# Reshaping a minibinder against a histidine kinase domain

The surface we want to cover is mostly helical and mostly hydrophobic, with charged side chains scattered along it. It belongs to our target, a signal transduction histidine kinase dimerisation/phosphoacceptor domain-containing protein from Candidatus Aeolococcaceae. A 90-residue minibinder lays its first and third helices along it.

Target sequence: MAEPPFQDGGDAPGGSAHLRHLAHELRQPLVVAVGYVSMLEDGSFGELPAEVRTVLRTVAERLDAMNGIIDDFAEGGEPAL

Starting binder: MEEEEEEEELFEELRRRLFDNIKEIIDLLMENLAPPDNIEKFKKNVKKILEKAAKSEDDEGEEEEELIDFLFSLLEIIAEVFKEYIKENK

Co-folded model of the target and the binder:
Amino acid sequence: MAEPPFQDGGDAPGGSAHLRHLAHELRQPLVVAVGYVSMLEDGSFGELPAEVRTVLRTVAERLDAMNGIIDDFAEGGEPAL
Amino acid sequence: MEEEEEEEELFEELRRRLFDNIKEIIDLLMENLAPPDNIEKFKKNVKKILEKAAKSEDDEGEEEEELIDFLFSLLEIIAEVFKEYIKENK
């Protein structure tokens, strides 16, 4: 029943704290990019052709996937069982 | 030593997965939105950034900053592609 590594409260200093700090730093540019793309897609900067909006939607989906990847690593790799 | 190796393995997996997604985004923008007169310069800059990030993985503290800087470059790439698209399609 030993639960190394990454277990025991995710508050453990060292590796888990380092990954959480890195995730925080990575989220900053990513949040900006997601917000920018979202505003472009919803017309905040003007109307866009449908083909451009389709590309931006795919970009937003990849950015959202990156957020999920960062969240998984920040949680110390604790997937839902 | 063990904690450092495990953390490095997790960082490399995180970096790899993020780079794969960033590469997809860049490819989409360059294939669909970049004007022809900028596309070759843009491809060259993106290639240099990806190669630099891949080579810098052994400098751990600098590697994290390189990844963060690369994400900010992604924002700049998105803005530049869109600005060029509007300029060329007015």

Every structure and every shift in binding here is a computer's prediction, with nothing measured. Each mutant is built on the best design so far and compared with it.

## N21L+L67A+L71I

Our first mutant, N21L+L67A+L71I, ranks lower. Binder N21 starts out hydrogen-bonded to target R62, a bond that leucine's side chain cannot make, while binder L67 and L71 both lean on target L26. The mutant has no reliable predicted pose, so we can only suspect the lost bond or thinner packing.

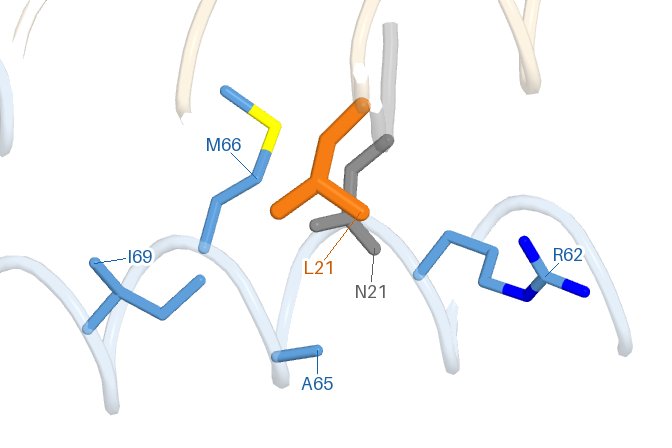
N21L near target R62 and M66, with the old side chain gray, the new one orange and target residues blue. Dashes in these pictures mark polar contacts in a single prediction; the text follows the consensus of the predictions, so the two can differ.

## E7I+I25N+N32M

With E7I+I25N+N32M, the design ranks far lower, and its placement becomes uncertain. Binder I25 normally sits against target V59, R62 and L63, where a polar asparagine is probably a poor fit. But the edits also remove binder E7's hydrogen bond to target H18 and alter the residue facing target V55.

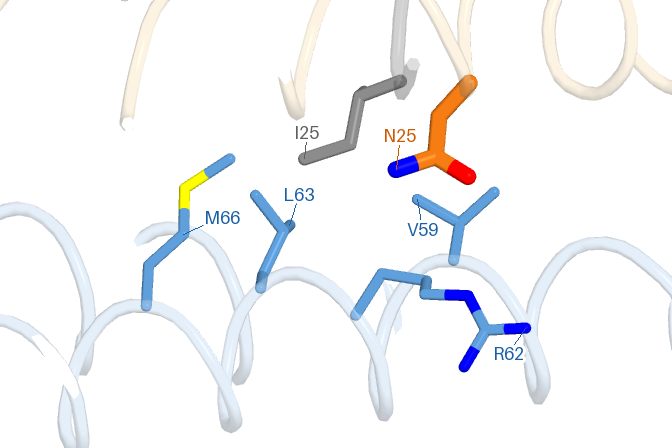
I25N beside target V59, R62, L63 and M66.

## L14E

L14E on its own ranks far lower. The leucine, on the binder's first helix, nestles among target L22, I70 and F73. We have no trustworthy pose for the glutamate, but burying a charge in that oily patch is a likely cost.

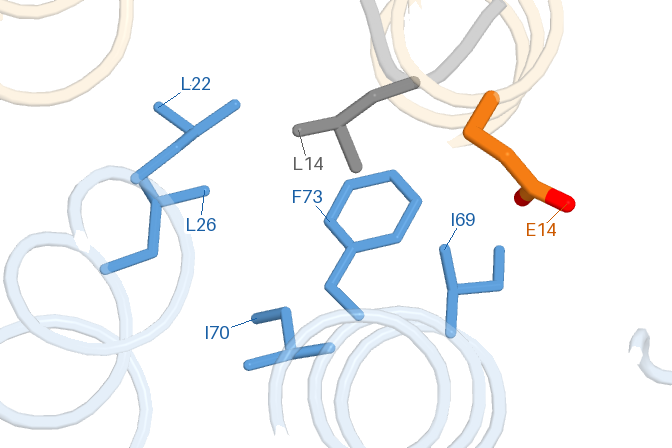
L14E among target L22, I70 and F73.

## N89L

N89L ranks higher and becomes the best design so far. The asparagine, at the end of the binder's third helix, has no lasting contact; leucine reaches target L48, plausibly extending the hydrophobic interface. Contacts shift elsewhere too: binder L75 picks up target P29 and L30, while binder L71 lets go of that proline.

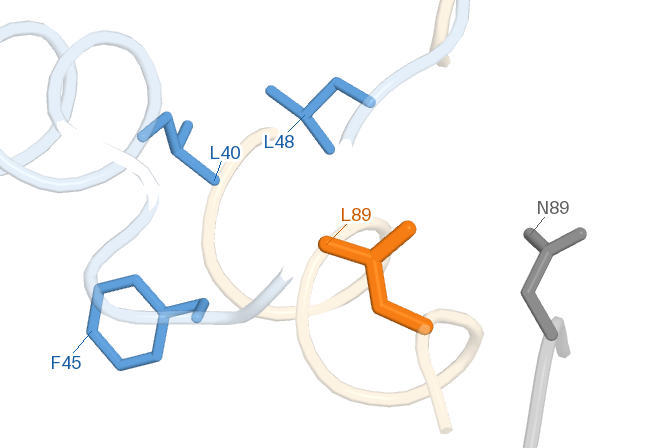
N89L near target L40, F45 and L48, with the old binder laid onto the new pose.

## L28F+F72L+F82T+Y85Q

The mutant L28F+F72L+F82T+Y85Q ranks far lower and cannot be placed with confidence. Binder F82 covers target Y36, V37, L40 and L56, and binder Y85 covers target V52. Smaller polar replacements may serve that greasy surface badly, though the edits facing target V59 and P29 could also matter.

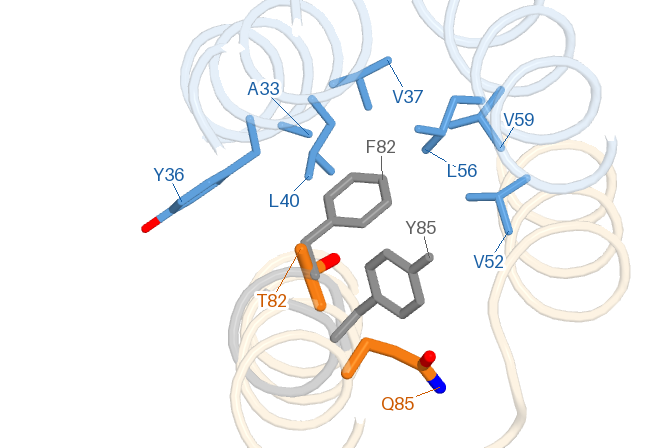
F82T and Y85Q on the earlier design's pose, near target Y36, L40 and V52.

## L14A+L71F+F82L

L14A+L71F+F82L ranks higher, so all three edits are carried forward. Binder A14 retains target F73 but gives up I69, binder F71 stays on target L26, and binder L82 keeps target Y36 and V37 while releasing L40 and L56. These trimmed contacts do not explain the gain. Notice, though, that position 14 can be small in this setting, which suggests that glutamate's trouble is its charge.

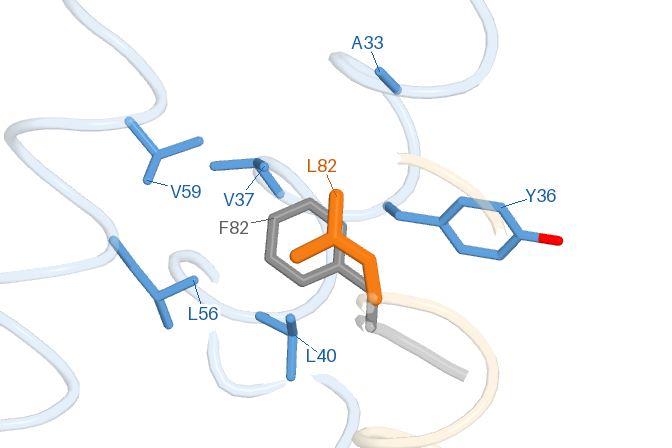
F82L beside target Y36, V37, L40 and L56.

## E7R+F11K+I22F

For E7R+F11K+I22F, the ranking is far lower. Binder F11 rests on target H18 and L19; lysine leaves both for target F73. At binder position 22, phenylalanine only grazes the target M66 that isoleucine sits firmly against, and arginine at 7 finds no stable partner. The lost hydrophobic packing is a reasonable suspect.

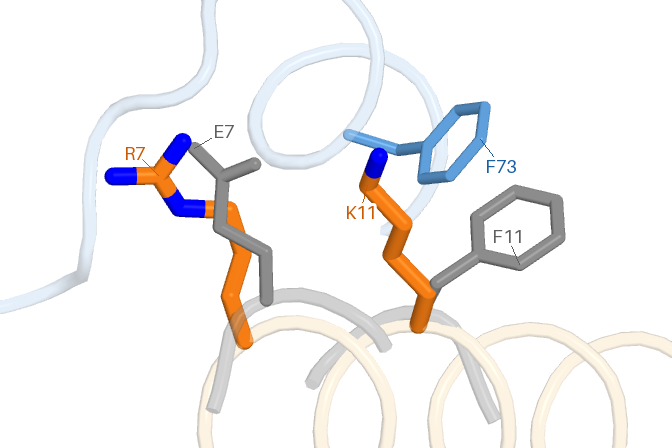
E7R and F11K with target F73, the old binder laid onto the new pose.

## N32M+I68T+L75Y

N32M+I68T+L75Y ranks far lower, with no dependable pose. Binder L75 lies against target P29 and L30, where tyrosine may be too bulky. Threonine also makes binder position 68 more polar against target H21, L22 and E25, and methionine changes the contact with target V55, so the cause stays open.

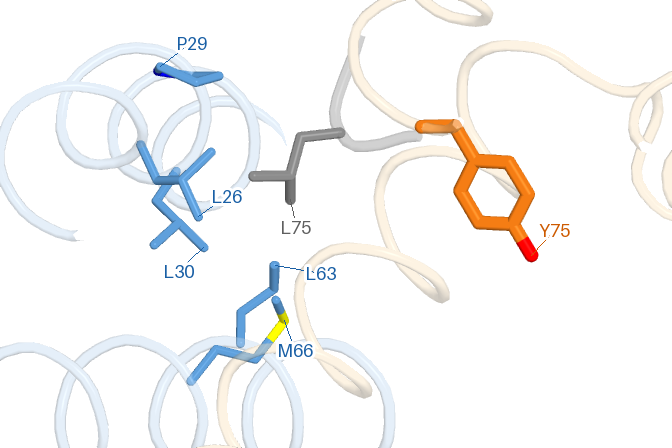
L75Y on the earlier design's pose, near target L26, P29 and L30.

## F11Y+L75G+Y85F

Next, F11Y+L75G+Y85F ranks far lower. Glycine at binder position 75 loses target P29 and L30 and merely brushes A33 and Y36; it also tends to destabilize helices. Binder Y11 moves from target H18 and L19 to L22 and F73, while binder F85 keeps target V52 but loses L40. New contacts elsewhere apparently fail to compensate.

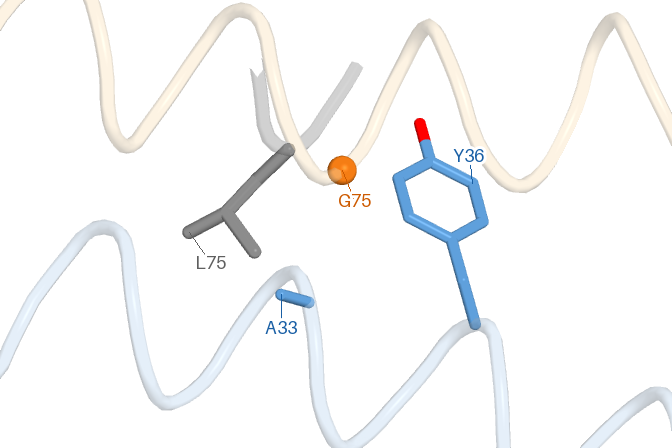
L75G near target A33 and Y36, with the old binder laid onto the new pose.

## I25M+F71H+L75P+Y85V

Combining I25M+F71H+L75P+Y85V gives a mutant that ranks far lower and has no convincing placement. Proline at binder position 75 probably disrupts the third helix where it meets target P29 and L30. The other edits replace side chains lying on target V59, L26 and V52, so proline may not act alone.

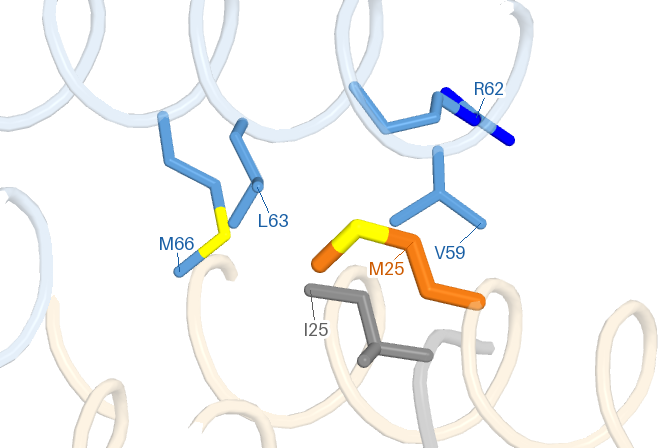
I25M beside target V59, R62, L63 and M66.

## E7R+L33K+L82A

E7R+L33K+L82A ranks far lower, again without a reliable pose. Binder E7 scarcely reaches the target, so the other edits look more suspicious. Lysine brings a charge to target V55, and alanine withdraws most of the side chain covering target Y36 and V37.

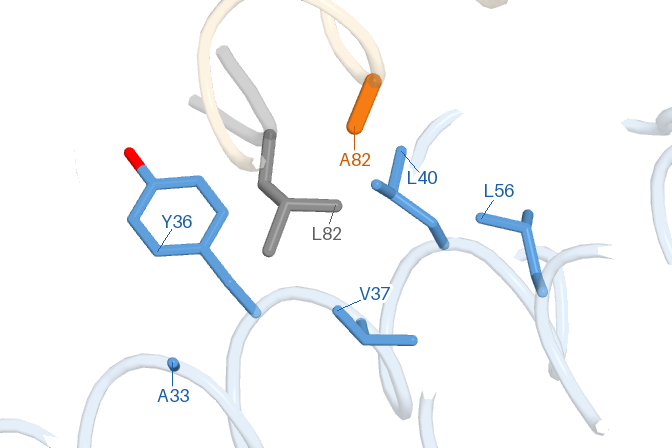
L82A near target Y36, V37 and L40.

## M30I+E64T+A79I

M30I+E64T+A79I ranks higher and is now the best design so far. Alanine at binder position 79 touches only target Y36, whereas isoleucine spans P29, V32, A33 and Y36, apparently filling spare hydrophobic space. Binder T64 preserves the hydrogen bond to target H18, and position 30 stays off the interface. Binder E65 also gains a hydrogen bond to target H21. The added packing is an appealing explanation, but no mutant isolates it.

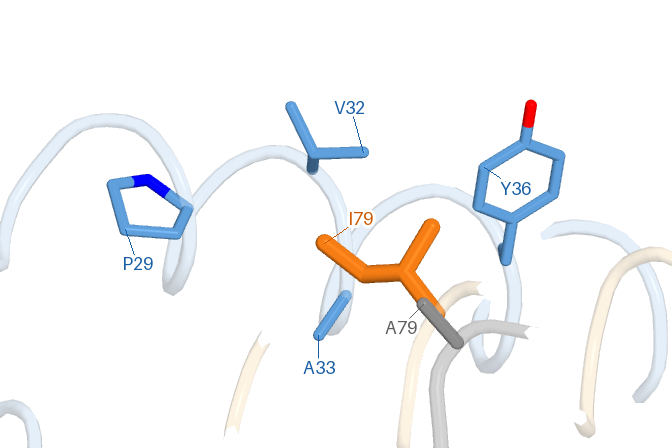
A79I among target P29, V32, A33 and Y36.

## I68V

The single edit I68V ranks about the same, and we keep isoleucine. Valine holds on to target L22 and E25 but loses H21, which binder T64 now touches. This position seems able to spare a methylene group.

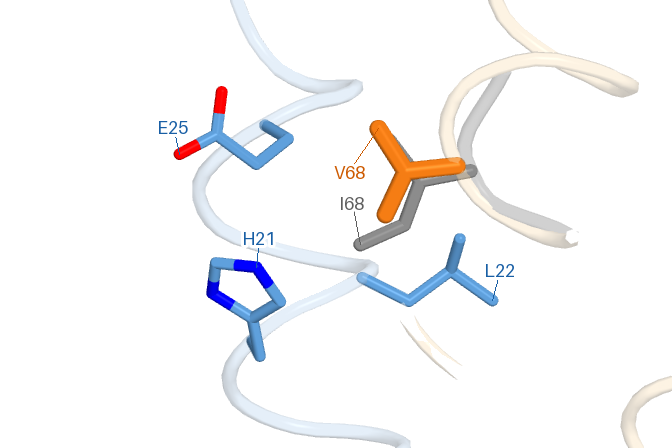
I68V beside target H21, L22 and E25.

## E12Y+E24W+I79F

With E12Y+E24W+I79F, the mutant ranks far lower. Binder F79 meets the same target residues as isoleucine, W24 stays on target R62, and Y12 remains off the interface. Elsewhere, binder L82 loses target Y36, and binder T64 loses packing against target H18. The larger rings may displace their neighbors, though the contacts leave that unsettled.

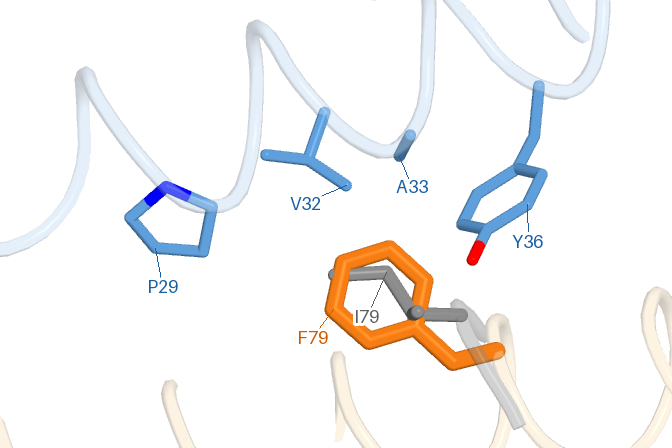
I79F among target P29, V32, A33 and Y36.

## L28W+E65L+I86F

L28W+E65L+I86F ranks far lower, and the model cannot settle on a pose. Leucine cannot reproduce binder E65's hydrogen bond to target H21. The aromatic replacements may also crowd occupied sites: binder L28 already lies on target T58 and V59, and binder I86 on target Y36, L40 and F45.

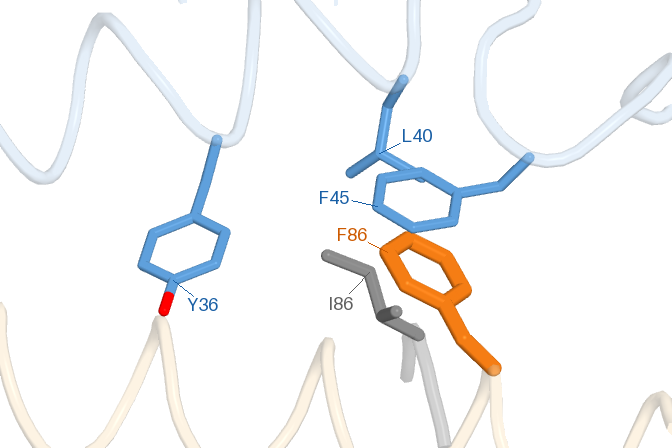
I86F on the earlier design's pose, near target Y36, L40 and F45.

## R17K+L33I+F72N+Y85W

The combination R17K+L33I+F72N+Y85W ranks lower. Binder L33 reaches target V52, V55 and L56, yet isoleucine, branched closer to the backbone, holds none of them. Binder N72 only skims target P29, where phenylalanine packs. Binder W85 adds target L56 and binder K17 adds target F73, but the losses seem to outweigh these gains.

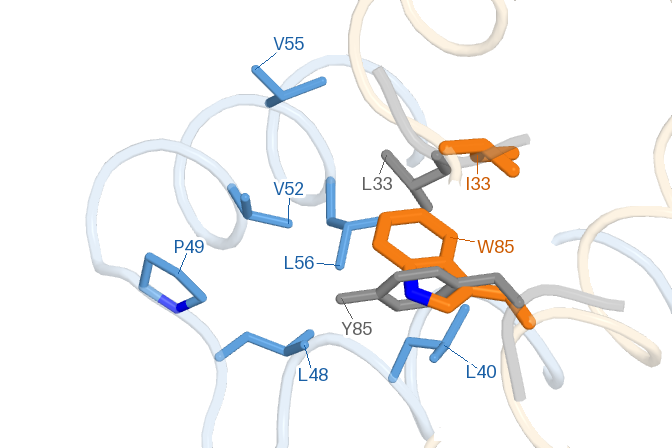
Y85W and L33I near target L40, V52, V55 and L56.

## E12N+I25W+E65N

E12N+I25W+E65N ranks far lower, with its pose in doubt. Tryptophan may be too large for binder I25's place against target V59, R62 and L63. Shortening binder E65 could also break its bond to target H21, while position 12 has no steady contact to lose.

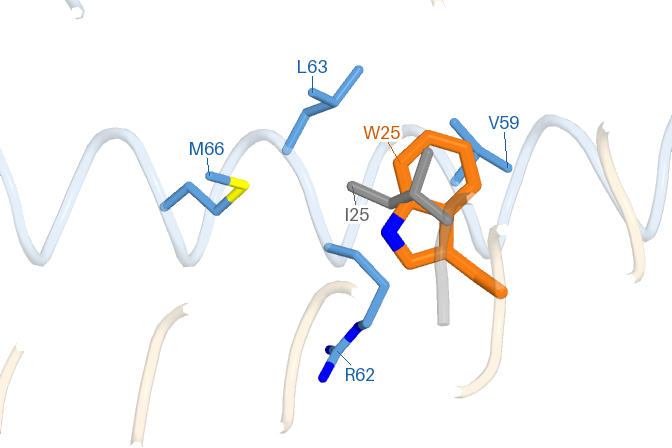
I25W on the earlier design's pose, near target V59, R62 and L63.

## E3M+L10K+K83Q+K90Q

E3M+L10K+K83Q+K90Q ranks higher, and we keep these edits. Binder Q83 still lies on target Y36 and adds a hydrogen bond to it, while binder Q90 gains contact with target F45. Position 10 trades a faint touch on target L19 for one on F73, and position 3 stays clear of the target. The glutamines offer a plausible explanation, though neither is tested alone.

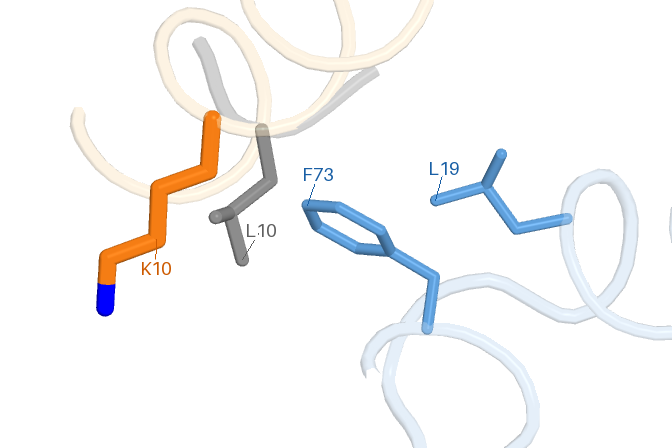
L10K with target L19 and F73.

## The overall best design

That last mutant is the overall best, ranking far higher than the start, with a confidently predicted interface. It carries E3M+L10K+L14A+M30I+E64T+L71F+A79I+F82L+K83Q+N89L+K90Q.

Final binder: MEMEEEEEEKFEEARRRLFDNIKEIIDLLIENLAPPDNIEKFKKNVKKILEKAAKSEDDEGEETEELIDFFFSLLEIIIEVLQEYIKELQ

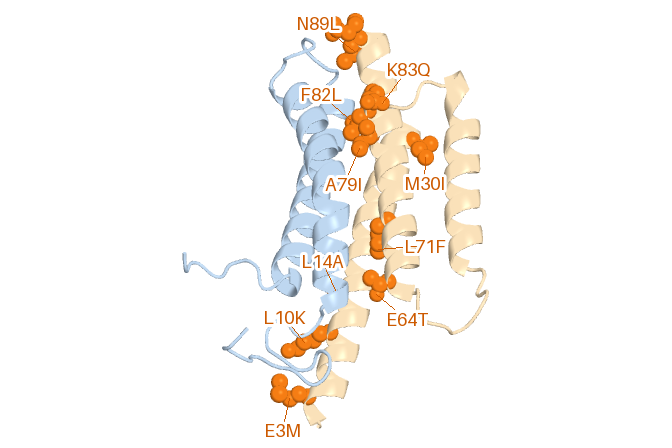
The final complex, with the target pale blue, the binder pale orange and side chains that differ from the start as orange spheres.

## What this target wants

The predictions favor continuous hydrophobic packing from both helices. On the binder's first helix, F11 covers target H18 and L19, L18 and I22 meet target M66, and I25, L28 and L33 follow the target from L63 to V52. Position 14, facing target F73, appears to need a nonpolar side chain, which can be small.

On the binder's third helix, the favored pattern is aromatic F71 and F72 against target L26 and P29, then medium-sized aliphatic side chains at 75, 79, 82 and 86 along target P29 to L40, with Y85 over target V52. Position 68 accepts isoleucine or valine. Leucine at 89, reaching target F45 and L48, is the one gain shown in isolation. Polar side chains suit hydrogen-bonding partners: binder E65 for target H21, and binder Q83 for target Y36.

The clearest thing to avoid is glutamate at binder position 14. The predictions also disfavor replacing I25, L33 or L75, cutting position 82 down to alanine or threonine, and putting large rings at 28, 79 or 86, although each of those warnings comes from mutants with several edits.